The target is a Lysinibacillus protein containing a group II intron maturase-specific domain. Its site is a largely helical surface where aromatic and aliphatic side chains lie among charged ones, and the binder is a nanobody.

Target sequence: MAGTFEEIAKRINQTTVGWINYYGIANMKAFIKETQGWLNHRLRQLILKRWKKPKTKYAKLRQYGIDHDDAMKIAYSRKGYWRLSRNEIIHRAITNEKLTKWGLKDITQLYELRYLRD

Starting nanobody: QVQLQESGGGLVQPGGSLRLSCAASGRLDDDYPMSWFRQAPGKEREFVATAFPGGGSTFYADSVQGRFTVSRDNAKNTVYLQMNSLKPEDTAVYYCAILQLDESFQLNHYWGQGTQVTVSS

Predicted complex (target, then binder):
Amino acid sequence: MAGTFEEIAKRINQTTVGWINYYGIANMKAFIKETQGWLNHRLRQLILKRWKKPKTKYAKLRQYGIDHDDAMKIAYSRKGYWRLSRNEIIHRAITNEKLTKWGLKDITQLYELRYLRD
Amino acid sequence: QVQLQESGGGLVQPGGSLRLSCAASGRLDDDYPMSWFRQAPGKEREFVATAFPGGGSTFYADSVQGRFTVSRDNAKNTVYLQMNSLKPEDTAVYYCAILQLDESFQLNHYWGQGTQVTVSS
Repeated sequence: MAGTFEEIAKRINQTTVGWINYYGIANMKAFIKETQGWLNHRLRQLILKRWKKPKTKYAKLRQYGIDHDDAMKIAYSRKGYWRLSRNEIIHRAITNEKLTKWGLKDITQLYELRYLRD
Repeated sequence: QVQLQESGGGLVQPGGSLRLSCAASGRLDDDYPMSWFRQAPGKEREFVATAFPGGGSTFYADSVQGRFTVSRDNAKNTVYLQMNSLKPEDTAVYYCAILQLDESFQLNHYWGQGTQVTVSS
């Protein structure tokens, strides 16, 4: 499929600088924050989708520190991936810090390195 | 494969209005930002406006703030650009774009063919 999370982060990072260059706007901080939120939410959706089976979802949630009751609630939920990706339990399992640890670069940081260094 | 079809361009007098539309079709994700860009002859393509999905925020280039309004109809996978108080410097080919993170975790822009807007006396 798509490989490890480190490999996924590398692919996303490779293209992020290219497309952010198209967006030169005055309120760039707010735009970047909204973009980061969308990207992280979409990434959580795709990660959750990769787990596929309830048993796998449960195991991964437990591995990420989610307790039994909450892991069962998510793992056997009949809600679609979009709705689940907004669930606070999923945010606690796949934090922004964890995405960064896997190598996803912060869009704000990438933008500041490119455009605000002077 | 993603296809974007712009429409609504044309010739208009300064101070006039136009409404552009862009319909997206093909392999669309559940959730993606939709944007407008433009390119005048001899210039680089520049950002105009973005509408984020899910009732999210809209953003505009400074040069169009207050004159242009971006909106979207998610049921039709369509983004609109209402352009008011048009000026000759708005003359350009206007492109629709969407940003998607696909199931292979590729982050890509997809572009339409463009629609010409000419603002002239």

All structures and binding effects here come from computation rather than measurement. Residues are numbered sequentially along each chain, not by an antibody scheme. Edits are always in the binder, and each design is built on and compared with the best so far, called the reference.

The first design changes Asp29 to Gln in CDR1, and Asp102 to Leu and Gln106 to Tyr in CDR3. Asp29 forms a salt bridge with target Arg42, Asp102 grazes target Arg42 and Leu46, and Gln106 grazes target Arg11. The combination is predicted to be favorable for binding and becomes the reference. Gln29 hydrogen-bonds to Arg42, Leu102 only brushes Leu46, and Tyr106 rests against target Arg11 and Thr15. The added packing may help, as may removing a charge beside Leu46, but no edit can be credited alone.

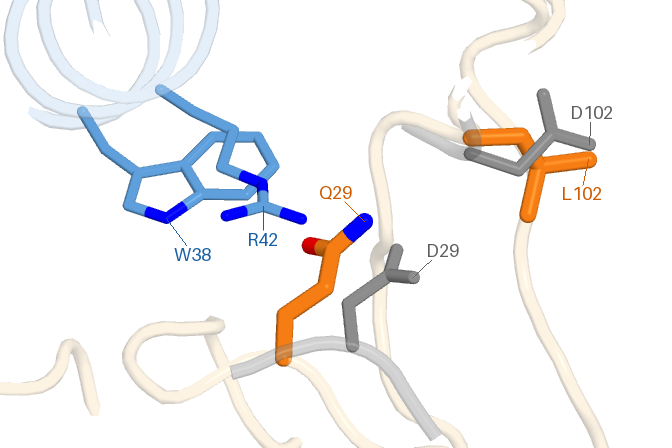
Asp29 to Gln and Asp102 to Leu near target Trp38 and Arg42, with old side chains gray, new ones orange and target residues blue. Throughout, dashed lines are the polar contacts of just the one model drawn; some don't hold up in repeat predictions, and the text doesn't count them.

Next, Phe52 to Lys replaces a CDR2 ring lying against target Phe31, Glu34 and Thr35. Compared with the reference, it produces tighter predicted binding and is carried forward. Lys52 forms a salt bridge with Glu34, and the pose shifts, bringing binder Phe37 onto Phe31. A positive charge probably suits this acidic neighbor better than a ring does.

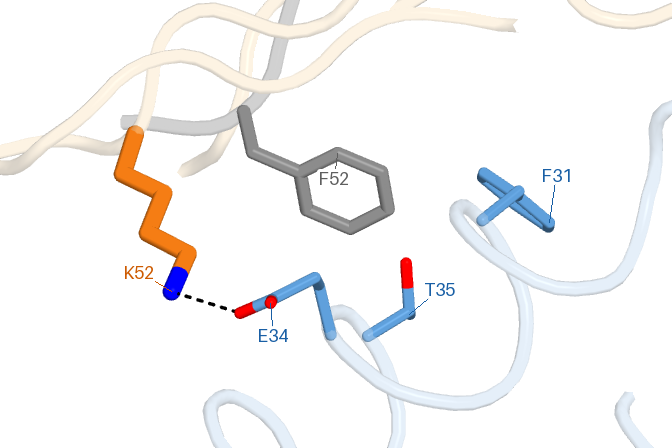
Phe52 to Lys beside target Phe31, Glu34 and Thr35.

Gln100 to Leu alters a CDR3 residue that scarcely reaches target Trp38. In the model it appears severely detrimental to binding and is dropped. Leu100 meets target Trp19 and Thr35, while binder Asp31 loses its contacts with target Trp38 and Arg42. The new packing may come at the cost of the surrounding fit, though the contacts do not explain so large a loss.

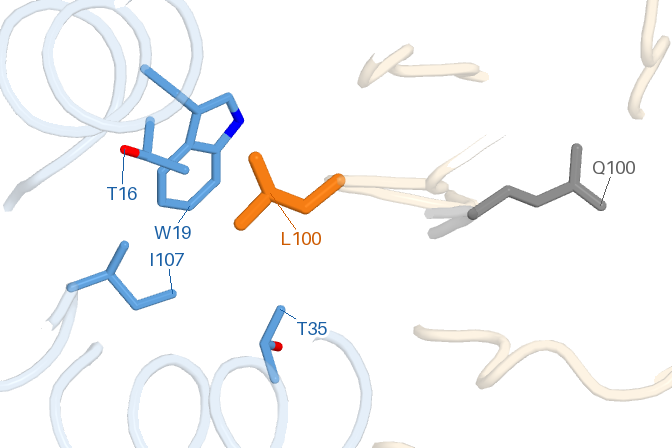
Gln100 to Leu, with the old binder laid onto the new pose, near target Thr16, Trp19 and Thr35.

Another design pairs Gln100 to Trp with Asp31 to Tyr, whose original side chain hydrogen-bonds to target Trp38 and lies against Arg42. In predicted binding, this variant is impaired, so the reference stands. Tyr31 reaches target Gln45 and Trp82, and Trp100 covers Trp38 and Arg42, but binder Leu107 leaves target Trp19. Position 100 may tolerate hydrophobic replacements poorly, although Tyr31 could share the blame.

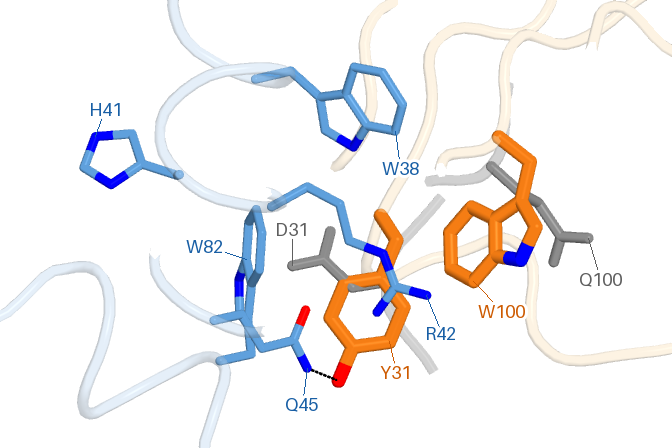
Asp31 to Tyr and Gln100 to Trp among target Trp38, Arg42, Gln45 and Trp82.

Asp31 to Gln is then combined with Leu101 to Trp and Phe105 to Tyr. In CDR3, Leu101 contacts target Ile12, Arg42, Leu43 and Leu46, while Phe105 contacts target Ile8, Leu43, Leu46, Ile47 and Arg50. Per the model, these edits probably lower affinity sharply, and they are discarded. No reliable pose emerges. Extra bulk or a hydroxyl could disrupt this hydrophobic patch, but the cause is unresolved.

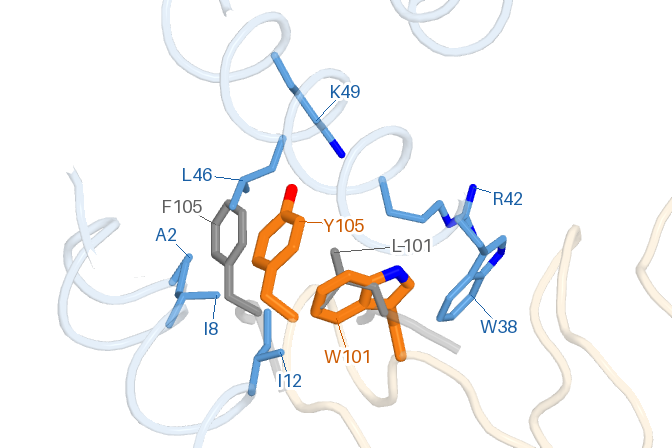
Leu101 to Trp and Phe105 to Tyr near target Ile8, Ile12, Arg42 and Leu46.

Thr50 to Trp and Ser104 to Glu replace a CDR2 residue that skims target Phe31 and a CDR3 residue whose backbone hydrogen-bonds to target Arg11. The binder bearing both is predicted to stick less well than the reference, which is retained. Glu104 keeps the backbone bond. Trp50 settles on target Phe31 and Glu34, while binder Lys52 loses packing on Glu34 and binder Phe59 leaves Phe31, suggesting that the large ring crowds its neighbors.

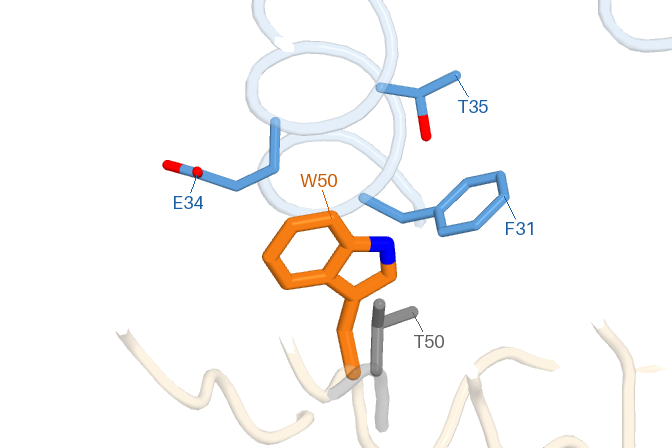
Thr50 to Trp beside target Phe31, Glu34 and Thr35.

Leu99 to Trp comes with Tyr106 to Asp, both in CDR3. Leu99 lies against target Trp19 and Trp38, and Tyr106 against target Arg11. The pair is computed to be favorable for binding and becomes the reference. Trp99 retains both tryptophan contacts and extends to target Thr15 and Thr35, while Asp106 forms a salt bridge with Arg11. Fuller packing and complementary charge are both plausible contributors.

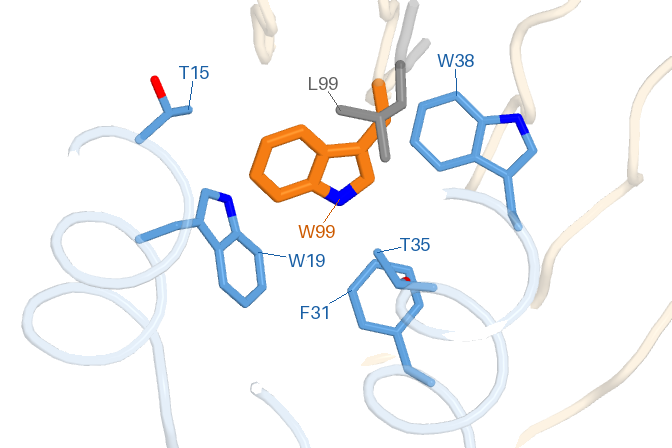
Leu99 to Trp among target Thr15, Trp19, Thr35 and Trp38.

Phe105 to Trp enlarges the ring that now touches target Ala2, Ile8, Leu43, Leu46, Ile47 and Arg50. It produces predicted binding about equivalent to the reference and is not adopted. Trp105 keeps the leucine and isoleucine contacts and trades Ala2 and Arg50 for target Phe5, while binder Leu101 leaves target Ile12. Gains and losses seem to cancel.

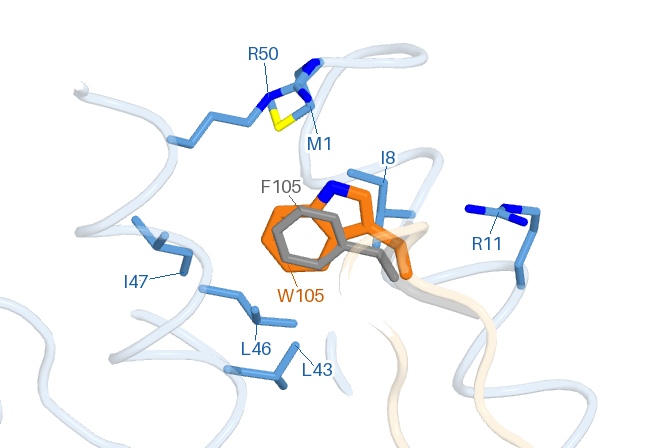
Phe105 to Trp against target Ile8, Leu43, Leu46 and Ile47.

Asp31 to Ser removes a carboxylate that, in this reference, forms a salt bridge with target Arg42. The edit appears inconsequential for modelled binding and is set aside. Ser31 still touches Arg42 and also meets target Trp82, so the bridge is probably dispensable.

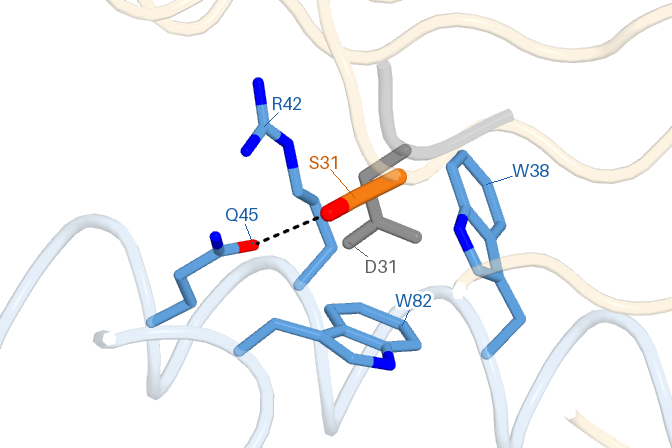
Asp31 to Ser near target Arg42 and Trp82.

Ser104 to Gly strips the side chain from the residue bonded to target Arg11. Predicted binding is essentially unchanged, as is the reference. The hydrogen bond survives, as expected of one made by the backbone.

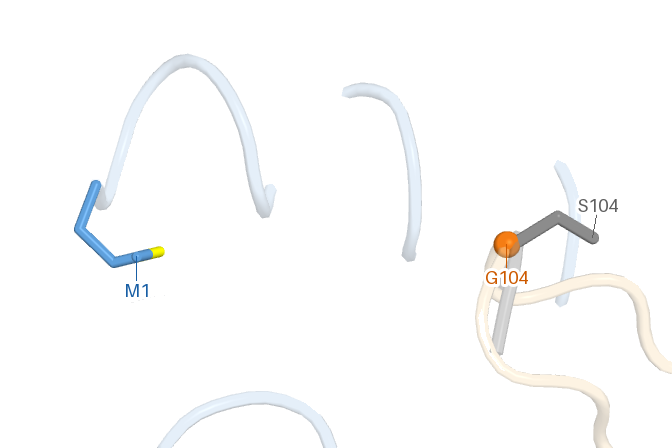
Ser104 to Gly near target Met1.

In CDR2, Phe59 to Leu replaces a ring resting on target Glu34. Per the model, it probably does not alter affinity, and it is not kept. Leu59 instead meets target Ala30 and Phe31, apparently an even exchange.

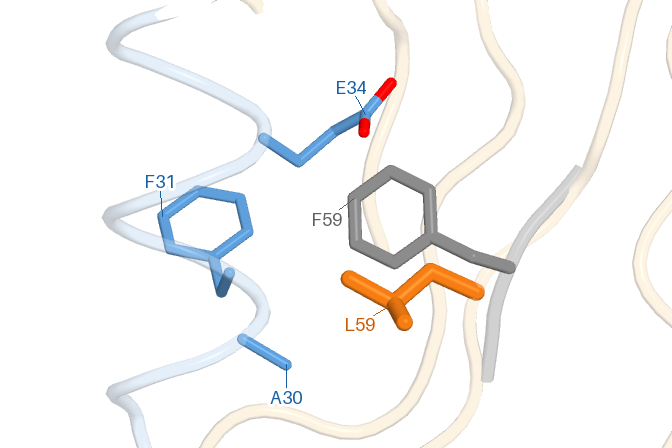
Phe59 to Leu beside target Ala30, Phe31 and Glu34.

Gly54 to Tyr adds a ring at a CDR2 position with no stable target contact. This binder is expected to stick about as well as the reference, which stays. Tyr54 only grazes target Arg83, and binder Pro53 leaves target Trp38, so the ring seems to add little.

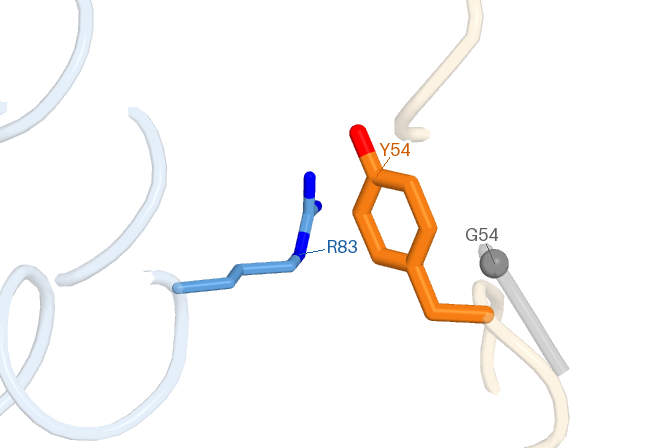
Gly54 to Tyr near target Arg83.

Tyr32 to Asn and Thr50 to Met are then tried alongside Phe105 to Trp. Tyr32 has no lasting target contact, Thr50 skims target Phe31, and Phe105 occupies the patch around target Leu43. The set is predicted to be neutral for binding and is left behind. Asn32 likewise finds no partner, Met50 lies on target Phe31 and Glu34, and Trp105 repeats its earlier trade.

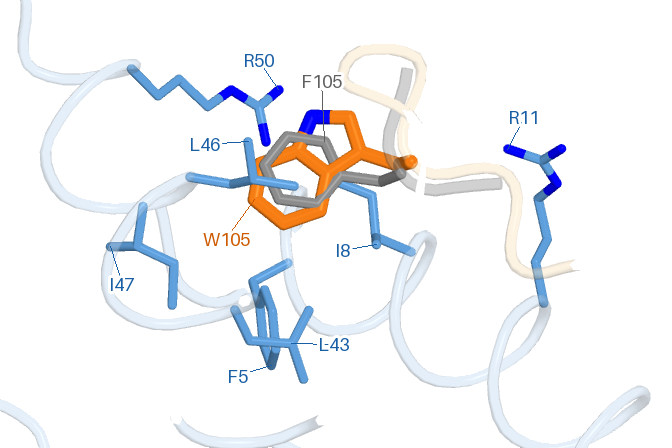
Phe105 to Trp among target Phe5, Ile8, Leu43 and Leu46.

Thr50 to Met alone tests that light contact with target Phe31. It produces about equivalent computed binding, so Thr50 remains. Met50 again reaches target Phe31 and Glu34. Its flexible chain may fit where tryptophan crowds, yet the added contact brings no evident gain.

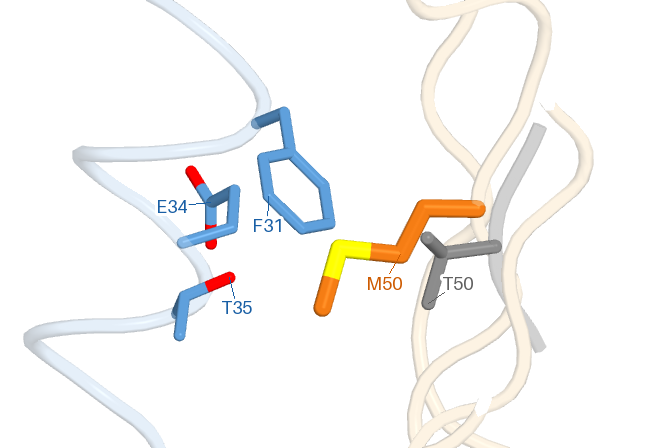
Thr50 to Met beside target Phe31, Glu34 and Thr35.

Pro33 to Lys, Leu101 to Arg and Ser104 to Gly form the next design. Pro33, in CDR1, rests on target Trp38; Leu101 touches target Ile12, Trp38, Arg42, Leu43 and Leu46; and Ser104 bonds to target Arg11. Together the edits appear severely detrimental to predicted binding and are rejected. The model cannot place this binder with confidence. Since Gly104 alone is tolerated, suspicion falls on the positive charges introduced against hydrophobic surface near Arg42.

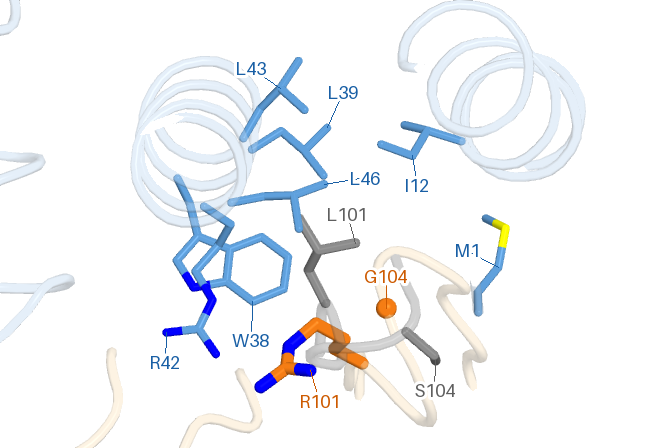
Leu101 to Arg and Ser104 to Gly, with target Ile12, Trp38, Arg42, Leu43 and Leu46.

Leu102 to His and Asp106 to Asn alter a slight contact with target Leu46 and the salt bridge to target Arg11. In predicted binding the variant is about unchanged, and the reference holds. His102 still brushes Leu46, and Asn106 hydrogen-bonds to Arg11, suggesting that a neutral polar partner suffices.

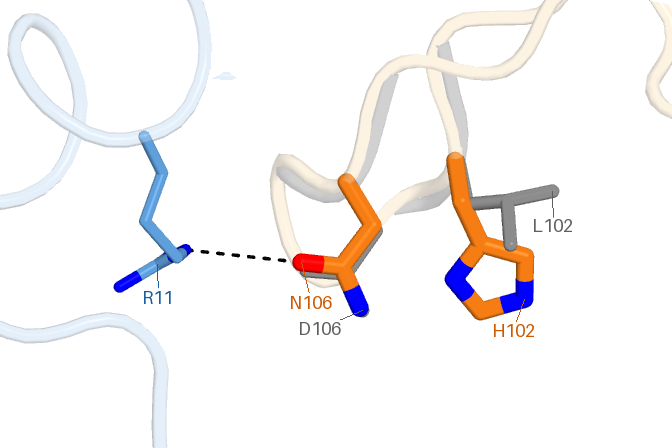
Asp106 to Asn and Leu102 to His, with target Arg11.

Gly54 to Tyr is also paired with Phe105 to Trp, the former lacking a steady partner and the latter seated by target Leu43 and Leu46. Per the model, the pair probably leaves affinity as it is, and it is not retained. Each ring makes the contacts it makes alone, with no sign of cooperation.

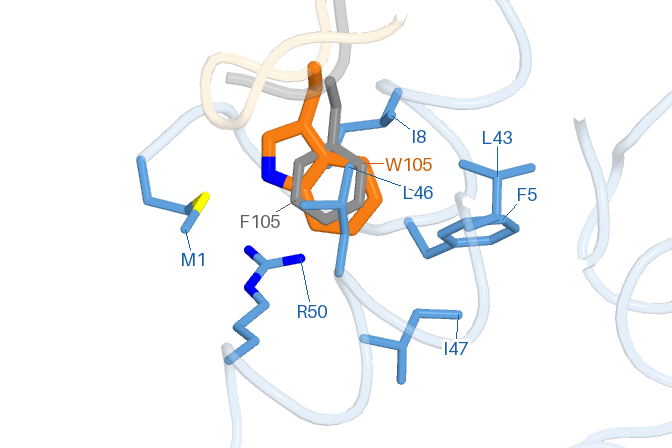
Phe105 to Trp near target Phe5, Ile8, Leu46 and Ile47.

Ser104 to Tyr accompanies Leu107 to Val. Ser104 bonds to target Arg11, while Leu107, also in CDR3, touches target Ile12, Thr15, Trp38 and Leu39. The resulting binder is predicted to stick far worse than the reference and is abandoned. Tyr104 meets target Met1 but loses the backbone bond, and the shorter Val107 no longer reaches Trp38 or Leu39. Either loss could be responsible.

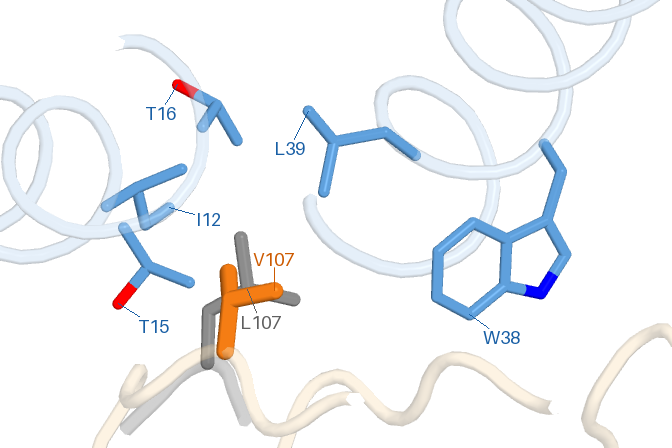
Leu107 to Val among target Ile12, Thr15, Trp38 and Leu39.

Pro33 to Ala opens the ring that rests on target Trp38. The edit is predicted to be unfavorable for binding, so Pro33 stays. Ala33 still touches Trp38, but binder Leu101 no longer does. Proline's rigidity may help organize the loops around this tryptophan.

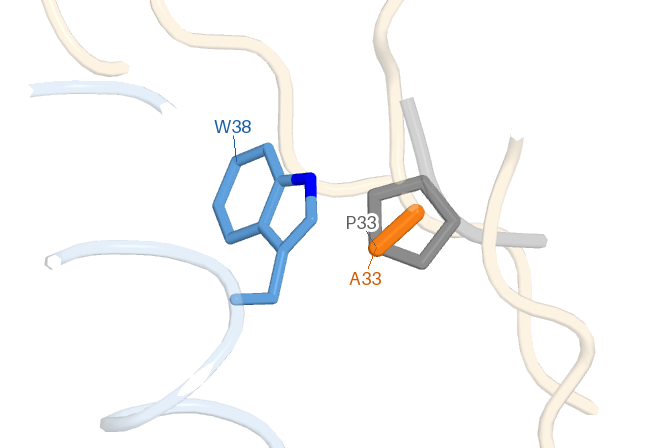
Pro33 to Ala beside target Trp38.

The best design overall carries Gln29, Lys52, Trp99, Leu102 and Asp106. Its interface is modelled with confidence, and it is predicted to bind far better than the starting nanobody.

Best design: QVQLQESGGGLVQPGGSLRLSCAASGRLQDDYPMSWFRQAPGKEREFVATAKPGGGSTFYADSVQGRFTVSRDNAKNTVYLQMNSLKPEDTAVYYCAIWQLLESFDLNHYWGQGTQVTVSS

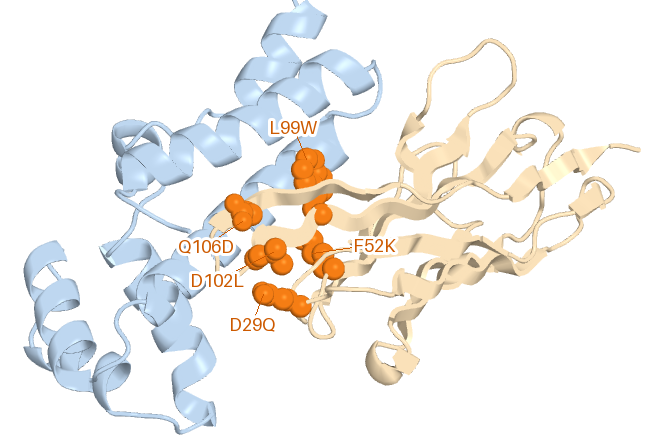
The whole final complex, with the target pale blue, the binder pale orange and side chains that differ from the start as orange spheres.

The predictions favor a binder whose CDR3 covers the target's hydrophobic helical surface: a large aromatic at 99 against target Trp19 and Trp38, leucines at 101 and 107 around target Ile12 and Trp38, and Phe or Trp at 105 against target Ile8, Leu43 and Leu46. Support for positions 99, 101 and 107 comes only from combined edits. Binder Pro33 is preferred on Trp38, while framework Phe37 and Trp111 pack on Trp19.

Around this core, the predictions favor binder Lys52 opposite target Glu34, Asp or Asn at 106 opposite target Arg11, and a small residue at 104 that preserves the backbone bond to Arg11. Binder positions 31, 54 and 59 accept the single edits tried without gain. The predictions argue against leucine at 100 and alanine at 33 and, less certainly, against tryptophan at 50 or 100, bulk or charge at 101, tyrosine at 104 and a shorter side chain at 107.